The target is translation initiation factor 2 subunit beta: MEYDDMLDRAMEETPEIDGTSERFEVPDPDIRQEGNVTVYENFQSTCSRLGREDDHVMKFLQNDLGTSGHIDESGRVRLTGEFDATRIEASIDEYVDEFVLCSECGLPDTQLEREQGALLLRCEACGARSATSE

The starting antibody Fv, numbered sequentially along each chain, is: VH: QVQLVQSGAEVKKPGASVKVSCKASGYNFNIQYIHWVRQAPGQGLEWMGWIRLKSGNTNYAQKVQGRVTMTADTSTSTAYMDLRSLRSDDTAVYYCARLRRRIGFGVWGQGTTVTVSS VL: DIVMTQTPLSLSVTPGQPASISCKSSQSVTNINGIRYLYWYLQKPGQPPQLLIYEGSKRASGVPDRFSGSGSGTDFTLKISRVEAEDVGIYYCMQGANEPYTFGQGTKVEIK

Predicted complex (target, then binder):
Amino acid sequence: MEYDDMLDRAMEETPEIDGTSERFEVPDPDIRQEGNVTVYENFQSTCSRLGREDDHVMKFLQNDLGTSGHIDESGRVRLTGEFDATRIEASIDEYVDEFVLCSECGLPDTQLEREQGALLLRCEACGARSATSE
Amino acid sequence: QVQLVQSGAEVKKPGASVKVSCKASGYNFNIQYIHWVRQAPGQGLEWMGWIRLKSGNTNYAQKVQGRVTMTADTSTSTAYMDLRSLRSDDTAVYYCARLRRRIGFGVWGQGTTVTVSS
Amino acid sequence: DIVMTQTPLSLSVTPGQPASISCKSSQSVTNINGIRYLYWYLQKPGQPPQLLIYEGSKRASGVPDRFSGSGSGTDFTLKISRVEAEDVGIYYCMQGANEPYTFGQGTKVEIK
């Protein structure tokens, strides 16, 4: 992989660097309650920051929270039940730890790859490959 | 390899405090949750709480609420557990562990023995 | 708090023979999507616990297939199909469904 390609991938899969020492930052969840429905307002932008597919993140969220939901026309997730921002944040943190951050070097420069039915995490920075729960 | 390495054994008197360290190696520390679990001699395991390293947010087990403070230093990838007003029944091995809630406690520190004797 | 009750508290097993440990929770540890927050650990003498089973039945990385977990709701079982010398120690079940996370009392497994 050419140097420029590696840099482009890192920029797409990590938060924009704003001049601090922290390169990767997960957006705080923007959560709104509509009766017995929790609306995750900034879901789509969060998935973009993570460099991951909306459906994959949404499936994880449903399973971790023990609920069901769907992605609406605006890219928001609507979840059955009442979940506060702290609970959603914890769920997203677990997703990132398992499916985004390299288990060896901790960097977010990673891709998910399906091999023989298993979902693997491949690190572009250090070359490590690790299994996920899927 | 991902590891959690803890500070060494401590001997304390009742009423004192102890601060146990837990250094993570081999990955990004900022979004991890570090849990603390203790085990009194000859007894089972007791969960004490967790810290979210990025935010410093904590949740403590009720039995230690008010006596424990968990902190972290992301620049050194180190979590700390400070237990105050020590009593003889705080004598235990204290473990830090990384929780992935779906998978469980897959990575544990080696344990820190804290002995509280009068 | 969810109370985790293990039986038996002690097992003495002839090498190569099976062992079975029961863990019962005071309330369900399975969420509506079927995710079981039930774990098994082995603690060898002088060592930290090591994860064996998660989600009631899934083996952790590097755990031999002689270890198997089963159960749902409130009733779970760990089986060792052929006990080996390295399997000696105290086995704990744990629930992670609700804080505080709680452990069973432990089951000591020894070789006869």

All structures and binding effects described here come from computation, not experiment.

What does heavy N28->V/I31->N/Q32->S do in CDR-H1? Predicted binding is essentially unchanged. Heavy position 28 loses a marginal contact, 31 stops packing against target V96 and L101, and 32 loses its hydrogen bond to target D97. The pose shifts and light N33 gains a hydrogen bond to the target Q62 backbone, which may partly compensate. The starting design remains the parent.

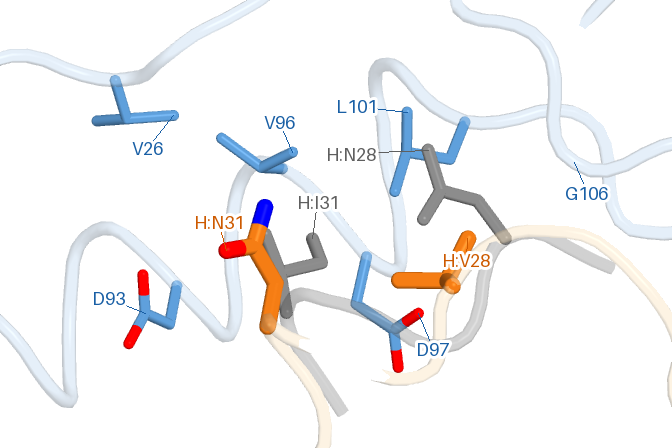
Heavy I31->N/N28->V near target V96, L101 and G106, with old side chains gray, new ones orange and target residues blue. These views use one predicted model apiece and draw its polar contacts as dashes; only those that persist from model to model count as bonds in the text.

How does heavy K54->I/R101->N/R102->S fare? Predicted affinity decreases sharply. In the parent, heavy K54 hydrogen-bonds to the target V26 backbone, heavy R101 sits near the like-charged target R87, and heavy R102 only grazes the surface. The variant has no reliable pose. Removing three positive charges may weaken attraction to this acidic site, though no single mutation can be blamed.

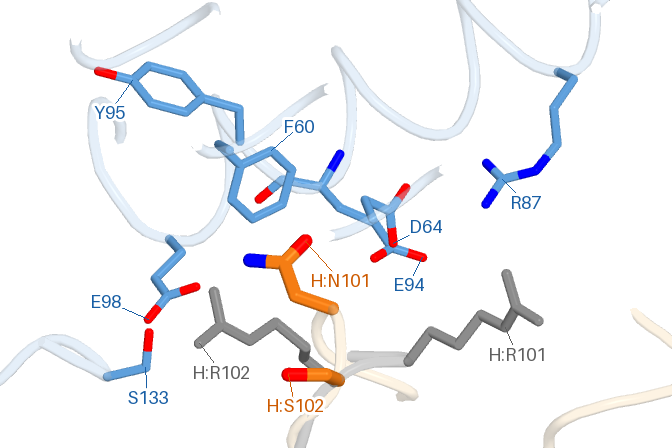
Heavy R101->N/R102->S overlaid on the parent pose, with target D64, R87, E94 and E98.

What happens with heavy Q32->I alone? This design is expected to be a stronger binder and becomes the parent. The glutamine's hydrogen bond to target D97 disappears, the isoleucine finds no lasting contact, and in the shifted pose heavy R100 loses its salt bridge to target D97. These contacts do not explain the gain.

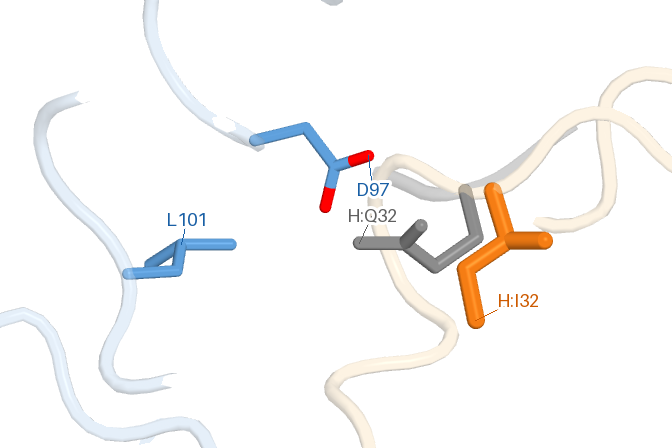
Heavy Q32->I beside target D97 and L101.

What is the effect of heavy R52->T in CDR-H2? Predicted binding is reduced. The arginine lies against target E89 and forms a salt bridge with target D93, whereas the short, neutral threonine holds neither. Heavy K54 picks up salt bridges to both acids, but apparently cannot make up the loss.

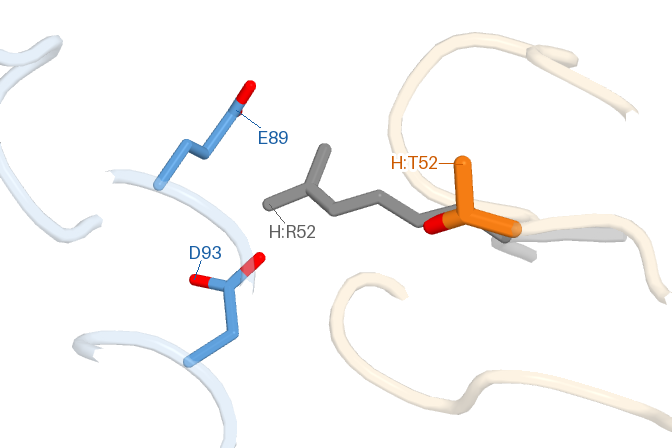
Heavy R52->T with target E89 and D93.

And what about a longer polar side chain, heavy R52->Q? It too is expected to be a weaker binder than the parent. Glutamine hydrogen-bonds to target D93, but the salt bridge and the packing against target E89 are gone. This suggests that reaching the acids is not enough and that charge matters, so the arginine stays.

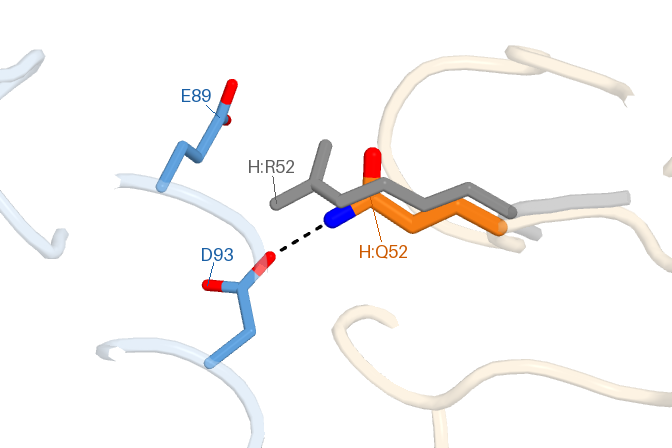
Heavy R52->Q with target E89 and D93.

What comes of combining heavy L99->F with light N33->Y/I35->N? Predicted affinity increases greatly, and all three mutations join the parent. Light N33 had hydrogen bonds to the backbone of target Q62 and T67; the tyrosine keeps the latter and also rests against target N63, G66 and T67. Light position 35 trades simple packing on target N63 for hydrogen bonds to its backbone and side chain.

Exposed backbone around a glycine plausibly suits a flat ring, and an amide is a natural partner for another amide. Heavy F99 only brushes target E94, but the pose shifts, bringing heavy W50 onto target T86 and heavy R102 onto target S133. The credit belongs to the mutations as a set.

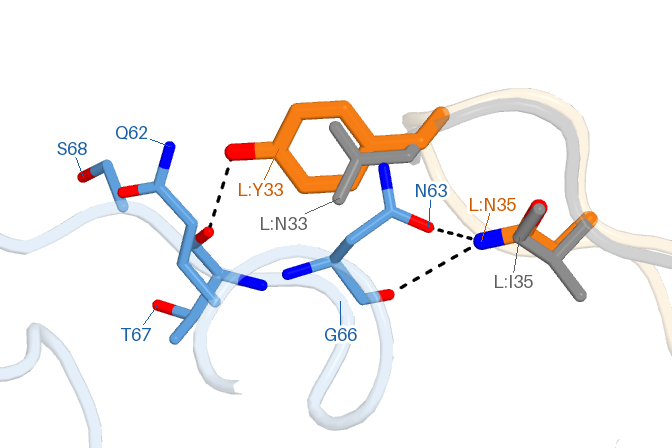
Light N33->Y/I35->N with target Q62, N63, G66 and T67, the old binder overlaid on the new pose.

How does this parent respond to heavy R101->Y in CDR-H3? The mutation is predicted to be severely damaging, and no dependable pose emerges. Although close to target R87, the arginine here forms a salt bridge with target D64, hydrogen-bonds to that residue's backbone, and engages target E94 through packing and its own backbone. Those interactions probably outweigh the repulsion, and tyrosine cannot supply the charge.

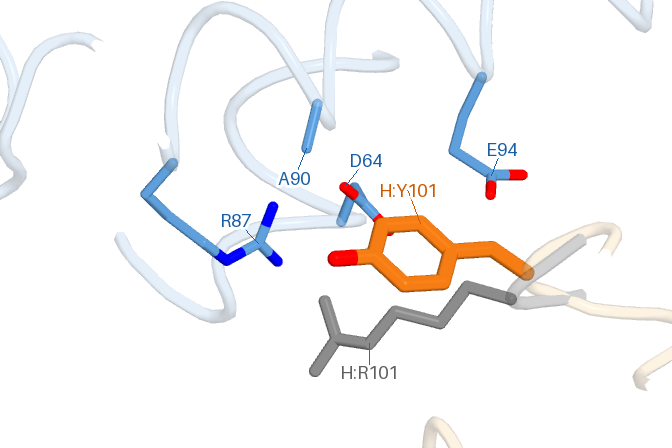
Heavy R101->Y placed on the parent pose, among target D64, R87, A90 and E94.

What if heavy N30->Y/I32->F is paired with light A97->K? Predicted binding is greatly reduced. In the parent, heavy N30 sits against target L101 and G106, and heavy I32 now nestles among target D93, V96, D97 and L101. Neither aromatic replacement keeps these contacts, and light K97 adds no stable one. The rings may be too bulky, although their effects are not separated from the lysine's.

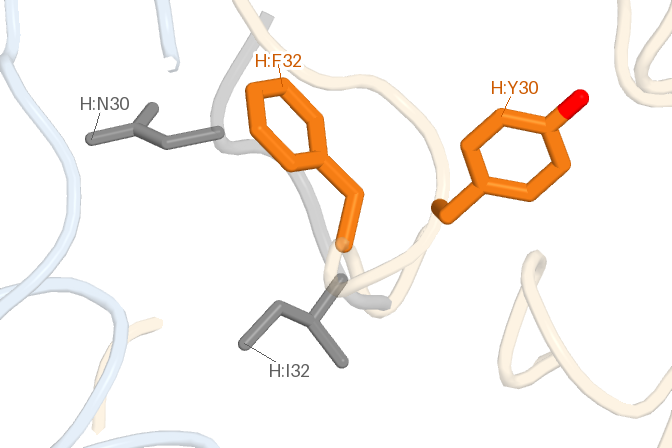
Heavy N30->Y/I32->F, with the old binder superposed on the new pose.

What does the isomer swap heavy I32->L do? It is predicted to be tolerated, with no clear gain, so isoleucine is retained. Leucine loses the isoleucine's packing, but as the pose adjusts, heavy N28 reaches target L101 and the G106 backbone, and heavy I31 meets target D93. Neighbors in the loop seem able to take over.

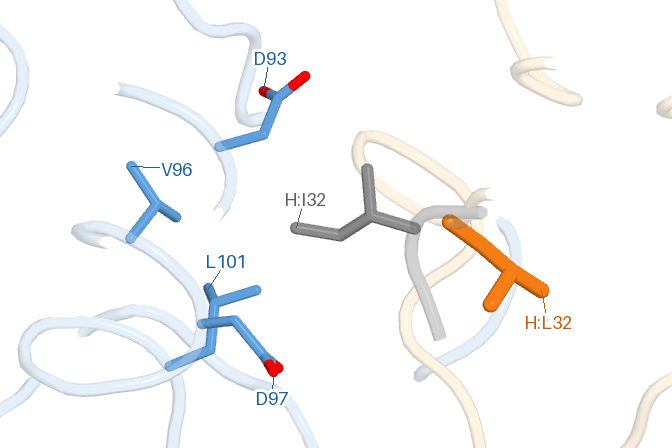
Heavy I32->L near target D93, V96, D97 and L101.

How does an aromatic residue do in CDR-H2, as heavy R52->Y? This design is expected to be a much weaker binder and cannot be placed with confidence. The parent's arginine forms salt bridges with both target E89 and D93. Threonine, glutamine and tyrosine differ widely in shape but are all neutral, which points to a need for positive charge.

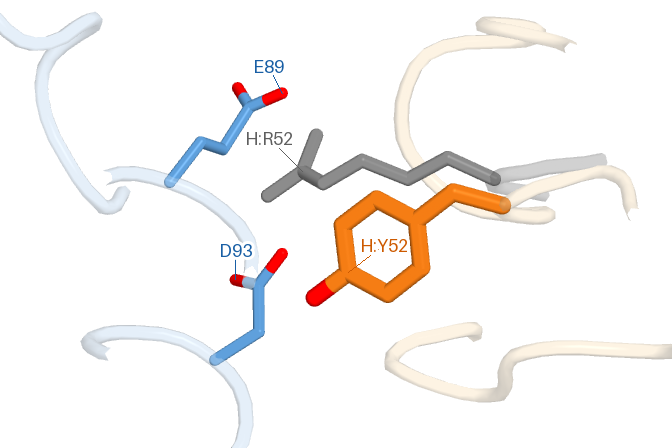
Heavy R52->Y overlaid on the parent pose beside target E89 and D93.

What follows from light N31->E in CDR-L1? Predicted affinity decreases steeply. The asparagine hydrogen-bonds to the target N63 backbone and lies against target G66, whereas glutamate merely skims that glycine. Packing by light I32, heavy I32 and heavy R102 also suffers. The likely reasons are that a carboxylate cannot donate a hydrogen bond and that it brings negative charge near target D64.

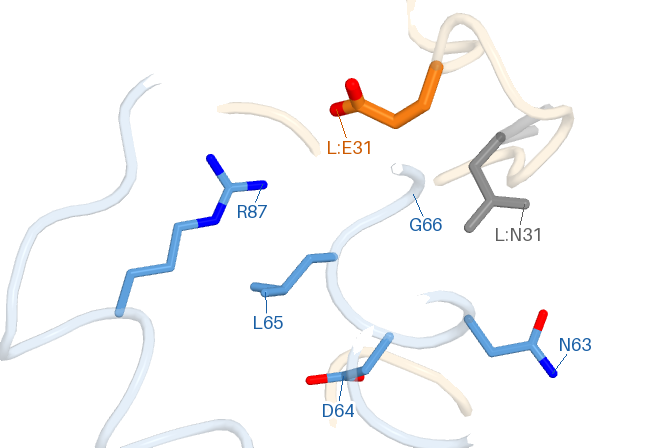
Light N31->E with target N63, D64, L65 and G66.

Where does heavy F29->I/R98->I with light N35->D lead? The combination is predicted to be highly damaging and yields no trustworthy pose. In the parent, heavy F29 has only slight contact with target C105 and G106, heavy R98 forms a salt bridge with target D97, and light N35 hydrogen-bonds to target N63. Losing a base while adding an acid probably suits this surface poorly, and replacing the phenylalanine might also unsettle CDR-H1.

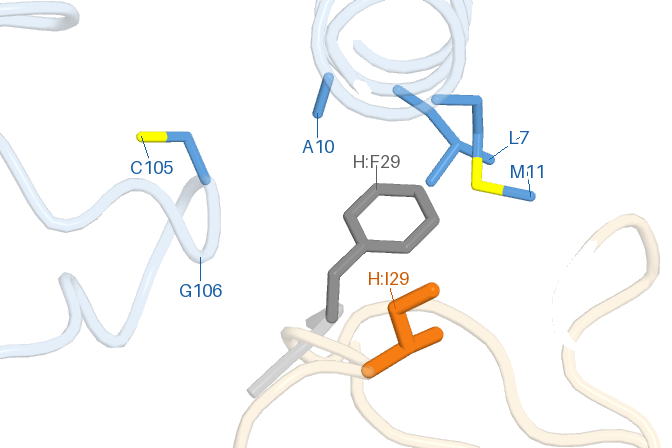
Heavy F29->I placed on the parent pose, with target L7, M11, C105 and G106.

What about heavy I32->R together with light Y33->F/Y37->F? Predicted binding is reduced. Heavy R32 gains a salt bridge to target D93 but gives up target V96 and L101. Light F33 still packs around target G66 yet lacks the tyrosine's hydrogen bond to the target T67 backbone, while light position 37 stays peripheral. Heavy R98 also loses its salt bridge to target D97, so the new charge pair seems not to cover the combined losses.

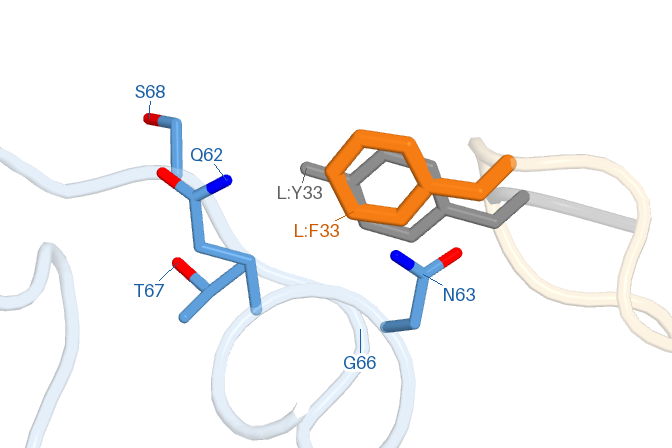
Light Y33->F with target Q62, N63, G66 and T67.

What does heavy N30->I do by itself? Predicted affinity decreases greatly, leaving no well-defined pose. The asparagine fits against target L101 and G106, where a hydrophobic residue might seem suitable. Isoleucine's branching near the backbone may distort the loop, but the contacts alone do not settle the cause.

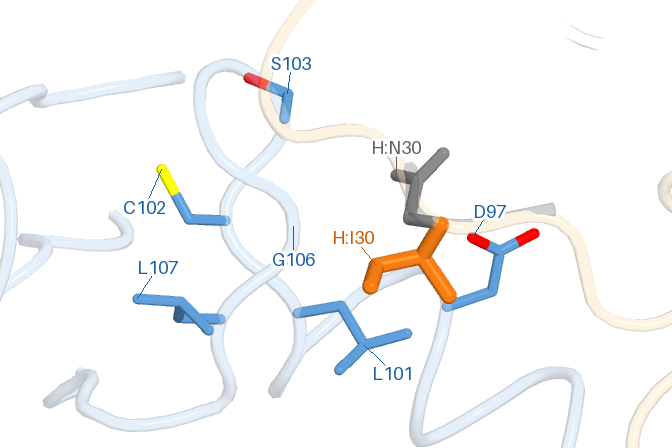
Heavy N30->I overlaid on the parent pose, near target L101, C102 and G106.

How does heavy G26->Q/N30->Q/Y33->K compare with the parent? It is expected to be a far weaker binder. Heavy Q26 gains packing against target C105, but heavy Q30 lets go of target L101 and G106, and heavy K33 loses the tyrosine's hydrogen bond and packing with target D93. The pose shifts, and heavy I31 gains contacts as heavy I32 sheds some. Extra positive charge apparently does not offset this loss of fit.

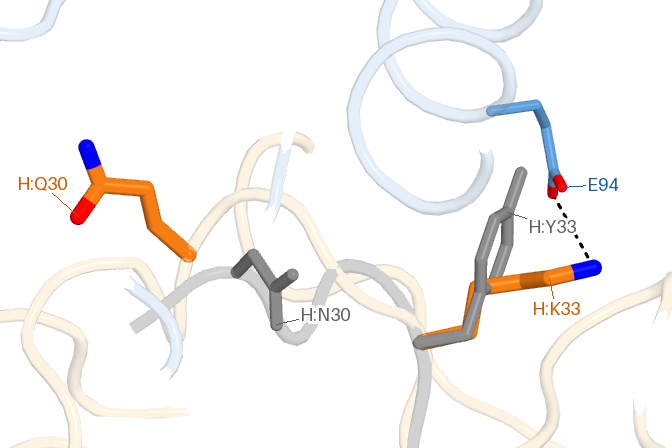
Heavy N30->Q/Y33->K with target E94, the old binder superposed on the new pose.

The best design overall carries heavy Q32->I/L99->F and light N33->Y/I35->N, and its predicted binding is greatly improved over the start: VH: QVQLVQSGAEVKKPGASVKVSCKASGYNFNIIYIHWVRQAPGQGLEWMGWIRLKSGNTNYAQKVQGRVTMTADTSTSTAYMDLRSLRSDDTAVYYCARFRRRIGFGVWGQGTTVTVSS VL: DIVMTQTPLSLSVTPGQPASISCKSSQSVTNIYGNRYLYWYLQKPGQPPQLLIYEGSKRASGVPDRFSGSGSGTDFTLKISRVEAEDVGIYYCMQGANEPYTFGQGTKVEIK

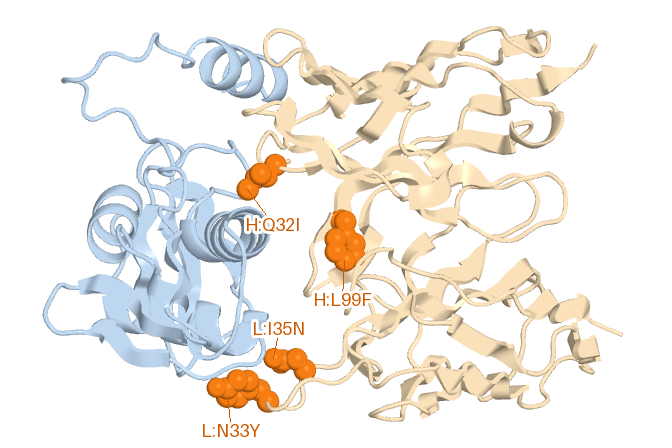
The final complex, with the target pale blue, the binder pale orange and side chains that differ from the start as orange spheres.

The predictions favor a binder that meets this target's helical acids with well-placed arginines. The clearest cases are heavy R52 at target E89 and D93, and heavy R101 at target D64. Heavy R98, R100 and R102 add salt bridges at target D97 or E98, and heavy Y33 hydrogen-bonds to target D93.

Along target N63 to T67, they favor neutral hydrogen-bond donors and an aromatic ring: light N31, Y33 and N35, the latter two supported only in combination with other mutations. Near target L101 and G106 they favor a compact asparagine at heavy 30, with isoleucine or leucine at heavy 32. The changes to avoid are neutral replacements for heavy R52 or R101, acids at light 31 and possibly light 35, and larger or branched side chains at heavy 30.